Researcher: A binder for this DUF4376 domain-containing protein from Aeromonadaceae has to cover a largely helical surface where greasy side chains lie among charged ones. Burying the first kind is favorable, but burying the second without a partner is costly.

The target sequence is: MIISHKSPDKSGRVNAQRHENIAAGFTWNGSVFDIDPDSMGLIASRALRLILDPDITELIWRSKDNQNITFTRGEFLNFSRAVDAHVESIYQQSWASKDPPYKNQ

The starting 77-residue minibinder is: DDDDDDDDDEDDRKQMSILAILRAIHRLNPVRPSFKPGDPDSRKTIRELAQAIMSRASFSSSGSREIRSLLLRLLSS

Folding the sequences together gives this model.
């Protein structure tokens, strides 16, 4: 209802680019990590577990190219915030290219 | 709506659901000194967020199954 193809925007290409950006993963500290929905589910699950279990001070997280990266709990929470910001930025960019000066036809 | 989300992608729905969960988790772990898992006000906030997540999120992936288990445990505590 809100978005129209009447405006000269790249709606179809924007959608494809969004999916490619997700599939490319997210670089953190020189390593690339998967951020597809399944991988983000695991990230969120571990973040929640850190909140529930204060005895967990470190964890190992596997990068896209199978490196085991050791995170402190603080580093992992920072990583999860960066993932949140990155994925949100990808989606906000997609929506912004369809948004403000264009009226719903 | 007729033209609302007709081109929605199941992966996009899953992605947005997980993003909302992650954002909610970040609220549970703010840098405030008074926000602690054992604090009664923090527990109420955690339960309310977990309940909202359970009612809105899709847990169709195997990776999200652990999240649902943790949320259910949290809601029952």
């Amino acid at each position: 209802m809100i978005i129209s193809h009447k405006s000269p925007d790249k709606s179809g290409r924007v959608n494809a680019q969004r999916h490619e950006n997700i599939a490319a993963g997210f670089t953190w500290n020189g390593s690339v990590f998967d951020i597809d929905p399944d991988s983000m589910g695991l990230i969120a699950s571990r973040a929640l577990r850190l909140i529930l279990d204060p005895d967990i001070t470190e964890l190992i997280w596997r990068s896209k190219d199978n490196q085991n990266i050791t995170f402190t709990r603080g580093e992992f929470l920072n990583f999860s915030r960066a993932v949140d910001a990155h994925v949100e930025s990808i989606y906000q960019q997609s929506w912004a290219s369809k948004d403000p000066p264009y009226k719903n036809q | 709506d007729d033209d609302d989300d007709d081109d929605d992608d199941e992966d996009d729905r899953k992605q947005m659901s997980i993003l909302a969960i992650l954002r909610a988790i970040h609220r549970l772990n703010p840098v405030r000194p008074s926000f602690k898992p054992g604090d009664p006000d923090s527990r109420k906030t955690i339960r309310e967020l977990a309940q909202a997540i359970m009612s809105r999120a899709s847990f169709s992936s195997s990776g999200s199954r652990e999240i649902r288990s943790l949320l259910l445990r949290l809601l029952s505590s």

Modeller: All structures and binding effects here are computed, not measured. The binder lays helix 1 along the site, with helix 3 alongside. Mutations are always in the binder, and each variant is compared with the best design so far.

Researcher: Loop residue D2 has no lasting contact, and N29 in helix 1 rests against target I51. Is D2H+N29E a stronger or weaker binder?

Modeller: Stronger, by prediction, so both mutations are kept. E29 retains target I51 and adds a salt bridge to target R81, while binder R32 now also reaches I51. The charge pair is the likelier cause, though neither mutation is tested alone.

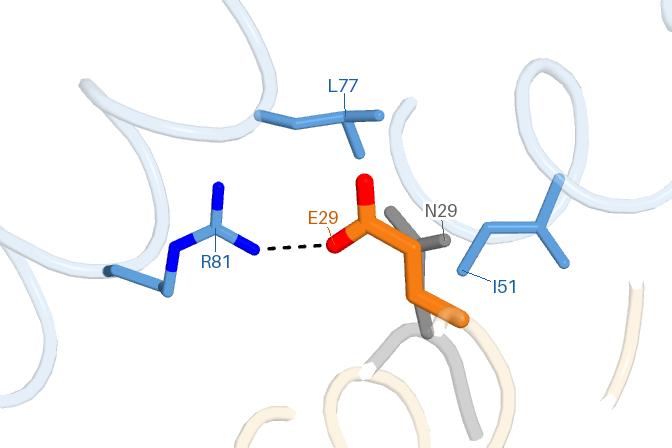
N29E beside target I51, L77 and R81, with the old side chain gray, the new one orange and target residues blue. Here and below, any dashes link polar atoms that lie close in one sampled model; the description keeps to bonds found in a majority of the models.

Researcher: Tell me whether D3E, at a loop position with no stable target contact, affects binding.

Modeller: It doesn't appear to in the model, so D3 stays. Glutamate carries the same charge and likewise finds no partner.

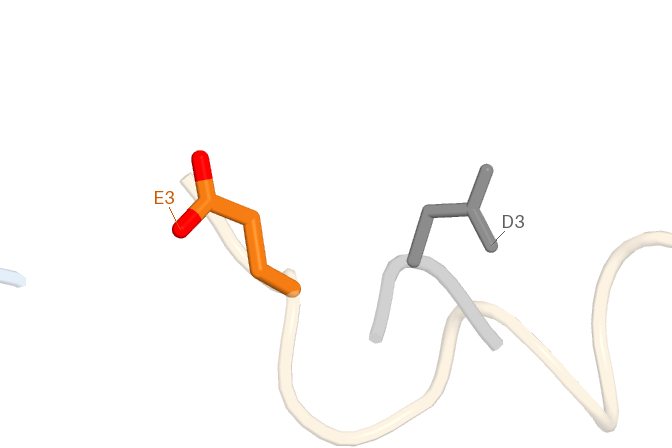
D3E, with the old binder laid onto the new pose and no target residue close enough to draw.

Researcher: In helix 1, L22 meets target A44, S80 and D84, and L28 meets target I51. L71 in helix 3 touches target L48. Is L22F+L28Y+L71V worth it?

Modeller: Probably not; binding is predicted to fall sharply. No reliable bound arrangement emerges. Two aromatic rings may crowd the interface while valine leaves a gap, but their effects cannot be separated.

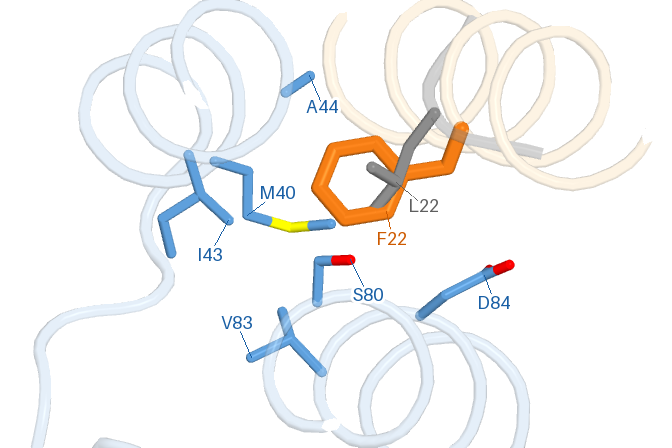
L22F among target M40, A44, S80 and D84.

Researcher: L74 in helix 3 lies against target L52. Does L74M lose or gain affinity?

Modeller: Neither is predicted, and leucine stays. Methionine touches the same residue, suggesting that either flexible hydrophobic chain serves here.

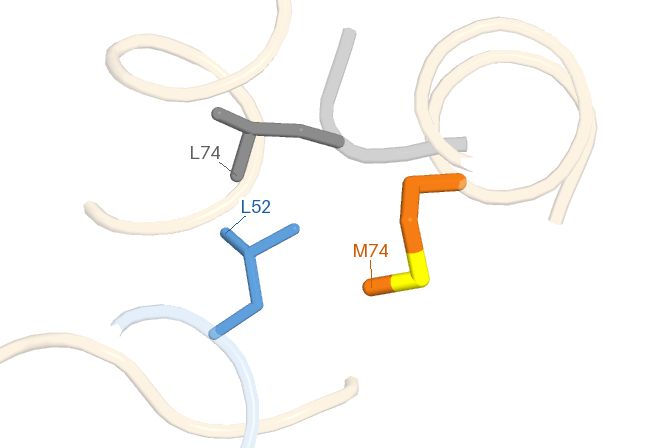
L74M next to target L52.

Researcher: Take L22F+E29D+S34E, all in helix 1. L22 contacts target A44, S80 and D84, E29 contacts target I51 and R81, and S34 has no regular partner. Stronger or weaker?

Modeller: Much weaker in the prediction, with no dependable placement of the binder. Both variants containing L22F fare badly, which hints at limited room there, although the shorter D29 might also struggle to reach target R81.

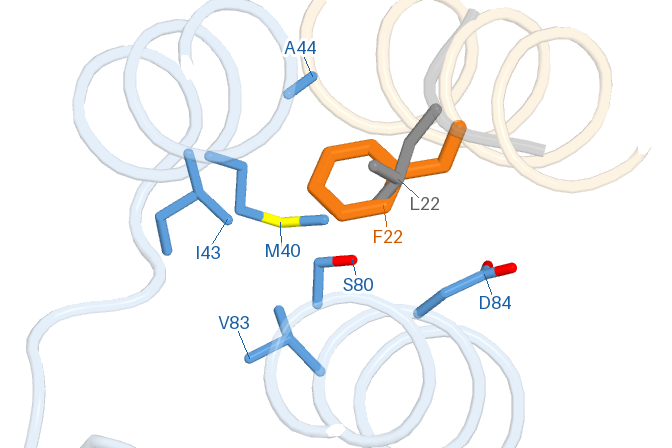
L22F with target I43, A44, S80 and V83 nearby.

Researcher: R23 in helix 1 forms salt bridges with target D84 and E88. Does R23S affect binding?

Modeller: It doesn't appear to; predicted binding is about level, and R23 stays. Serine hydrogen-bonds to target D84, as does binder H26, while binder E29 gains target L77 and binder L22 loses target S80. The new bonds may compensate, or the salt bridges may contribute little.

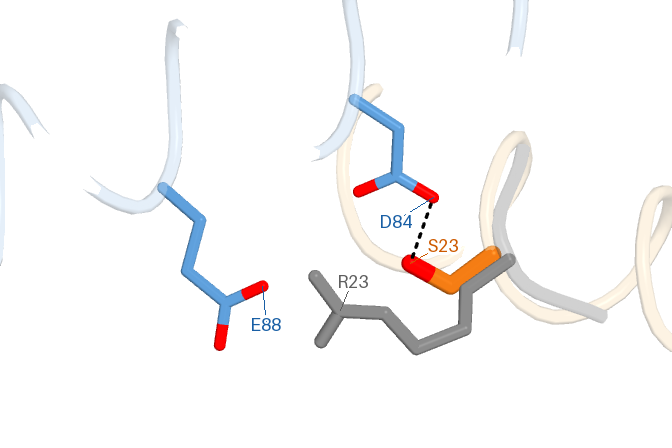
R23S facing target D84 and E88.

Researcher: In helix 1, I18 covers target M40 and G41, and L28 touches target I51. E66 in helix 3 hydrogen-bonds to target S45. Is I18T+L28S+E66Q worth making?

Modeller: Probably not; a large drop in binding is predicted. The binder's position becomes uncertain. Making two hydrophobic contacts polar is a plausible cause, though the lost charge could matter too.

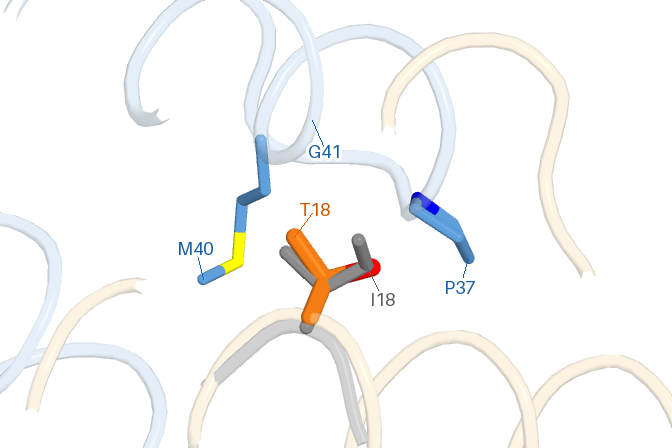
I18T near target P37, M40 and G41.

Researcher: Along helix 1, D11 grazes target P37 and Y91, L19 sits against target M40, D84, V87 and E88, and L22 against target A44, S80 and D84. Does D11N+L19I+L22R lose or gain affinity?

Modeller: It loses a great deal of predicted affinity, and no trustworthy complex forms. Arginine may be hard to bury at 22, and isoleucine may fit poorly at 19, but neither is isolated.

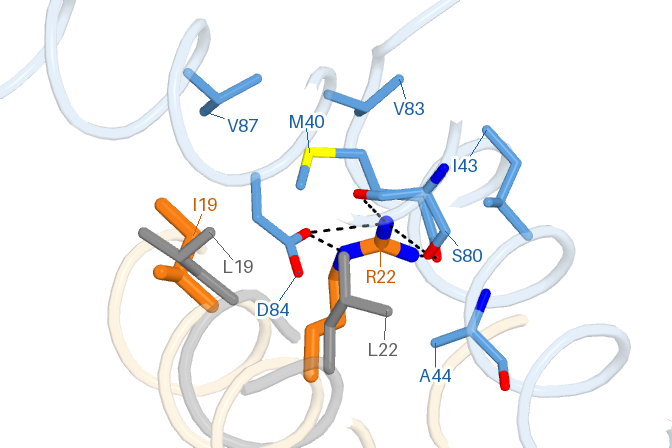
L22R and L19I against target M40, A44, S80, D84 and V87.

Researcher: H26 in helix 1 lies against target S80 and R81, hydrogen-bonding to the serine. Is H26F stronger or weaker?

Modeller: Stronger, as modelled, and it is carried forward. Phenylalanine keeps both neighbors without the hydrogen bond. Binder E66 gains a salt bridge to target R49 and binder I67 reaches target L48, while binder Q15 and L22 lose target I22 and S80, respectively. A nonpolar ring probably costs less to bury here.

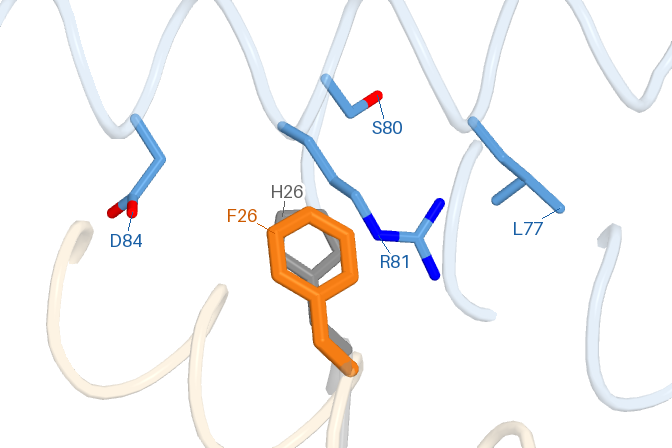
H26F beside target L77, S80, R81 and D84.

Researcher: With F26 now resting on target S80 and R81, tell me whether F26Y affects binding.

Modeller: It seems to: predicted binding weakens greatly. Yet tyrosine hydrogen-bonds to target S80 and to the backbone of S80 and R81, and also touches target D84. Those contacts don't explain the loss. Perhaps the bonds fail to repay the cost of stripping water from the hydroxyl and fitting it in.

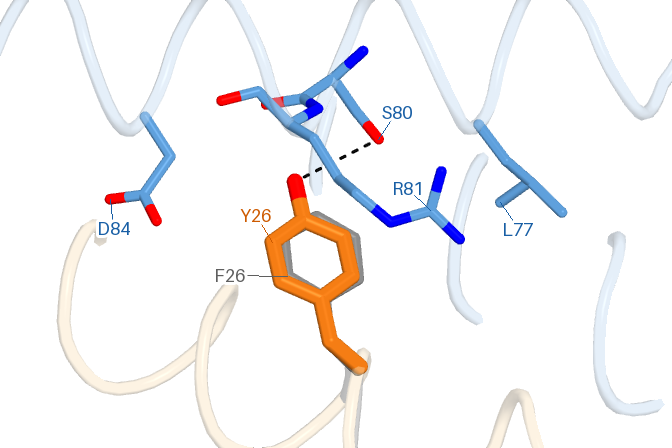
F26Y beside target L77, S80, R81 and D84.

Researcher: I67 in helix 3 nestles against target A44, S45 and L48. Is I67K worthwhile?

Modeller: Probably not; binding is expected to fall steeply, and the model cannot place the binder with confidence. Lysine would presumably bury a charge in a mostly nonpolar patch.

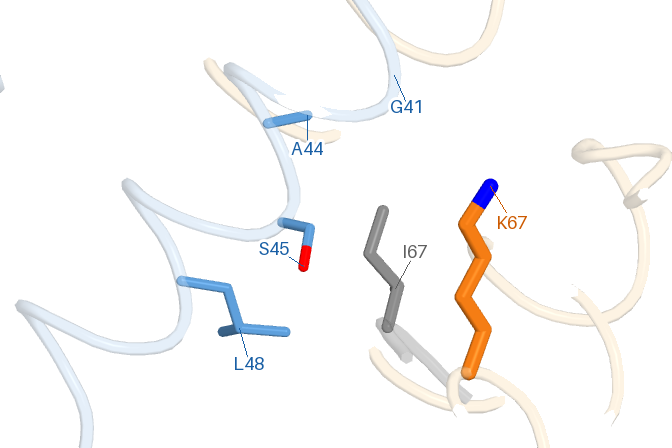
I67K laid onto the earlier design's pose, near target G41, A44, S45 and L48.

Researcher: In helix 1, Q15 hydrogen-bonds to the backbone of target I35 and touches target P37, M40, V87 and Y91. L19 meets target M40, D84 and V87. Does Q15I+L19G lose or gain affinity?

Modeller: It loses heavily in the prediction, leaving no credible pose. Isoleucine cannot make that hydrogen bond, and glycine removes packing and tends to loosen helices. Either could be responsible.

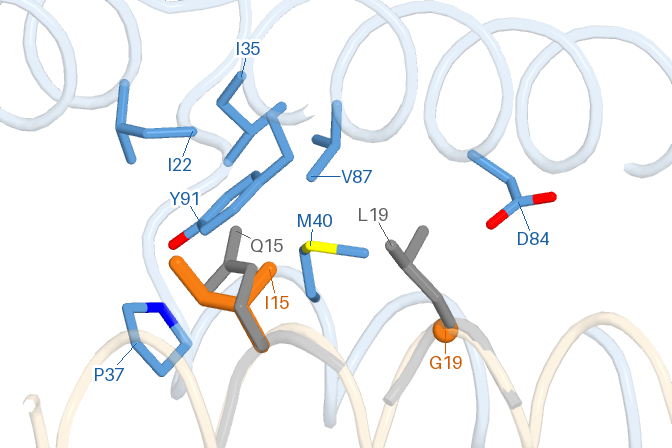
Q15I and L19G among target I35, P37, M40, V87 and Y91.

Researcher: Loop residue D3 has no settled partner, while L28 and R32 in helix 1 both touch target I51. Is D3N+L28I+R32L stronger or weaker?

Modeller: Stronger by prediction, and all three are kept. L32 covers target I51 and L52, I28 only brushes target L48 and I51, and N3 remains free. Binder D7 also gains a salt bridge to target K98. Better hydrophobic coverage by L32 is a reasonable explanation, but the gain belongs to the set.

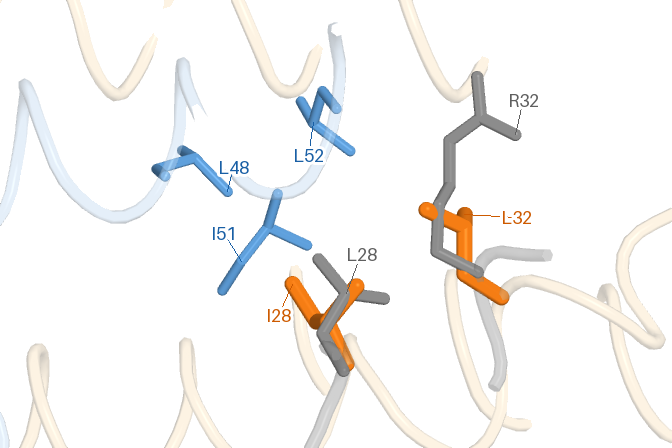
R32L and L28I near target L48, I51 and L52.

Researcher: S62, in a binder loop, touches target D38 and L42. Does S62L affect binding?

Modeller: It seems to: computed binding improves, so L62 is adopted. It keeps both contacts and adds a backbone hydrogen bond to target D38. The larger side chain probably covers target L42 better and may help seat the loop.

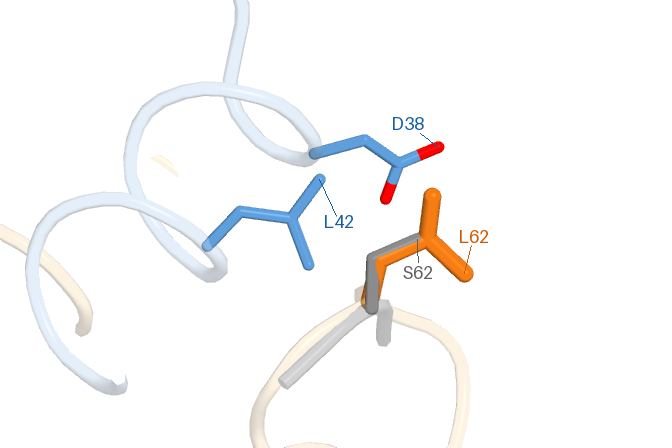
S62L next to target D38 and L42.

Researcher: Loop residue N3 has no lasting contact. In helix 1, D12 forms a salt bridge with target R18 and hydrogen-bonds to target Y91, while Q15 bonds to the backbone of target I35. Is N3E+D12V+Q15I worth it?

Modeller: Probably not; predicted binding is far weaker. V12 still touches target Y91, and I15 touches target P37 and Y91, but their polar bonds vanish. Binder D6 picks up target R18 and W95, evidently without making up the difference. This end of the helix seems to favor polar side chains.

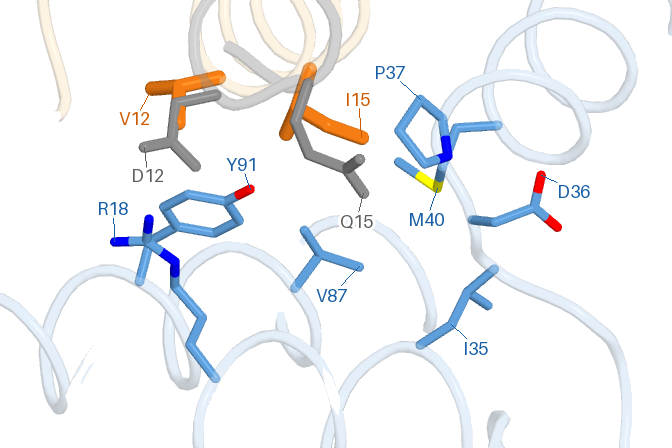
Q15I and D12V among target R18, I35, P37 and Y91.

Researcher: I25 in helix 1 sits on target A44 and L48. Does I25L lose or gain affinity?

Modeller: It loses much of its predicted affinity. Leucine keeps both contacts and adds target I51, but binder E29, L32 and L62 lose their packing against target I51, L52 and D38, respectively. Moving one side-chain branch may be enough to shift how the binder sits.

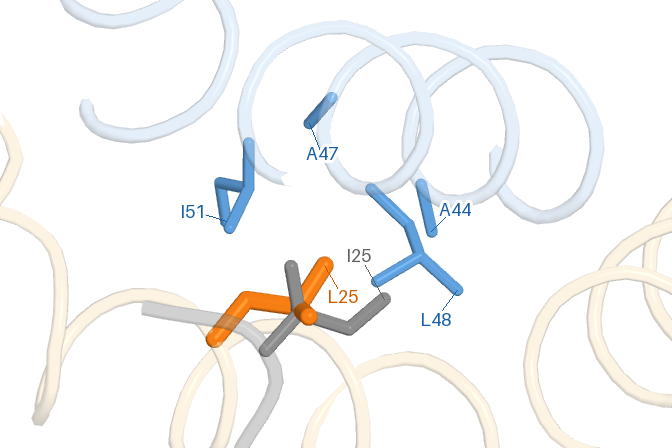
I25L against target A44, A47, L48 and I51.

Researcher: In helix 1, L19 contacts target M40, D84 and V87, and K36 has no stable partner. L74 in helix 3 touches target L52. Is L19G+K36R+L74F stronger or weaker?

Modeller: Far weaker, as modelled. G19 hardly reaches target M40 and D84, and R36 stays free. F74 keeps target L52, which binder F35 and I46 now touch in place of L32. Binder L62 loses its packing on target D38, and binder E66 its salt bridge. The gap at 19 is a likely contributor, since both L19G variants do poorly, but other mutations accompany it each time.

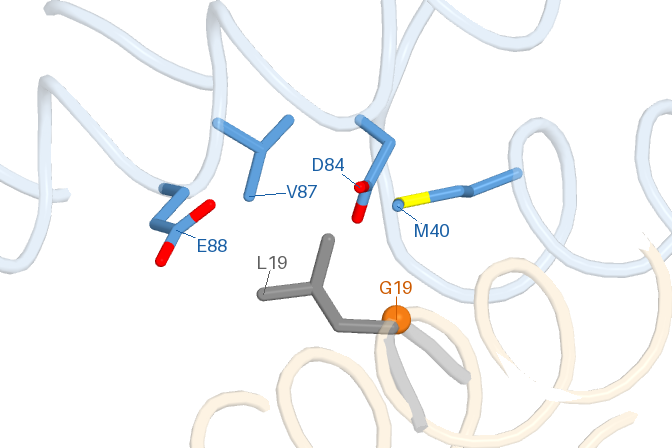
L19G opposite target M40, D84, V87 and E88.

Researcher: M16 in helix 1 leans on target Y91 and W95. Tell me whether M16L affects binding.

Modeller: It doesn't appear to in the prediction, so M16 stays. Leucine meets the same two rings, presumably offering similar hydrophobic cover.

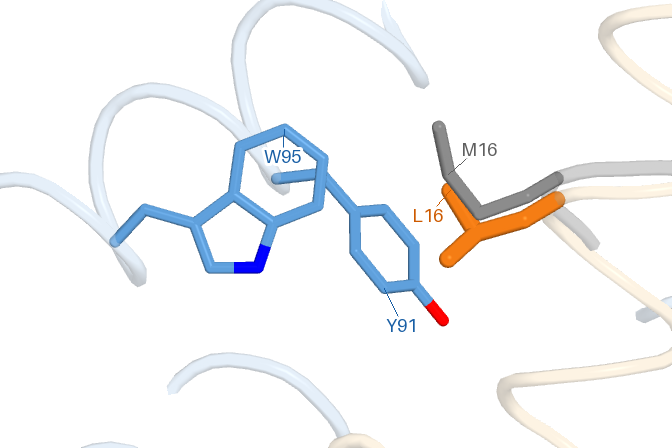
M16L beside target Y91 and W95.

Researcher: In helix 1, I18 covers target M40 and G41, and I28 skims target L48, I51 and L52. L74 in helix 3 meets target L52. Does I18T+I28L+L74F lose or gain affinity?

Modeller: It loses substantially, by prediction. T18 keeps only target M40, L28 grazes target L48 and L52, and F74 stays on target L52. Binder Q15, L32 and E66 lose their links to target M40, L52 and R49, respectively. Reduced hydrophobic contact at 18 would fit both I18T variants, though L74F also appears only in poor variants.

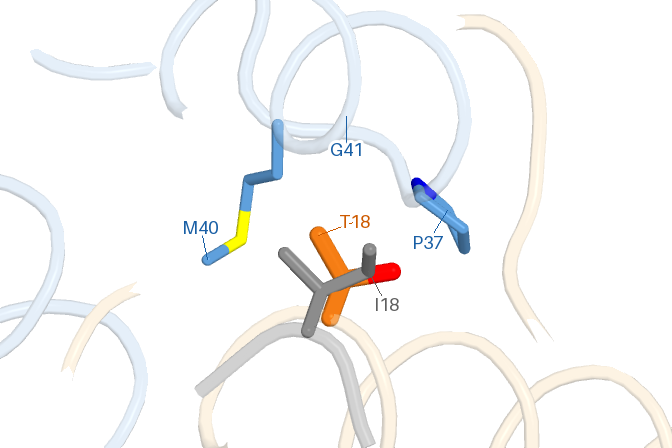
I18T beside target P37, M40 and G41.

Researcher: Which design comes out best overall?

Modeller: The one carrying D2H+D3N+H26F+L28I+N29E+R32L+S62L. It is predicted to bind far better than the start, with a confidently modelled interface.

Its sequence is: DHNDDDDDDEDDRKQMSILAILRAIFRIEPVLPSFKPGDPDSRKTIRELAQAIMSRASFSSLGSREIRSLLLRLLSS

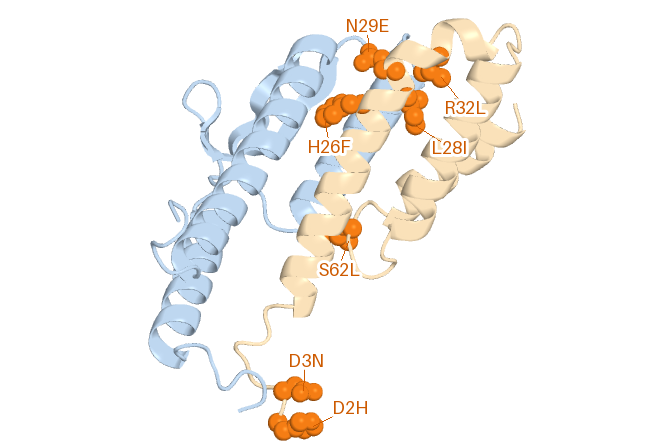
The whole final complex, with the target pale blue, the binder pale orange and side chains that differ from the start as orange spheres.

Researcher: What does this target want from a binder?

Modeller: The predictions favor a closely fitted hydrophobic center: binder I18, L19, L22, I25 and I67 over target M40, A44, L48 and V87, with F26 against target S80 and R81. Single mutations support isoleucine at 25 and 67, phenylalanine at 26, and leucine at 62 beside target L42. The case for 18, 19 and 22 rests on combined mutations.

Around that center, and again from combined mutations, they favor binder D12 paired with target R18, Q15 bonded to the backbone of target I35, E29 paired with target R81, and L32 over target I51 and L52. Binder positions 16 and 74 accept leucine or methionine, and 23 tolerates serine.

They argue against a positive charge at 67, a ring hydroxyl at 26 and leucine at 25, and less directly against bulky residues at 22, glycine at 19 and threonine at 18. An added contact or a conservative swap can still lower predicted binding, so fit across the whole interface appears to matter most.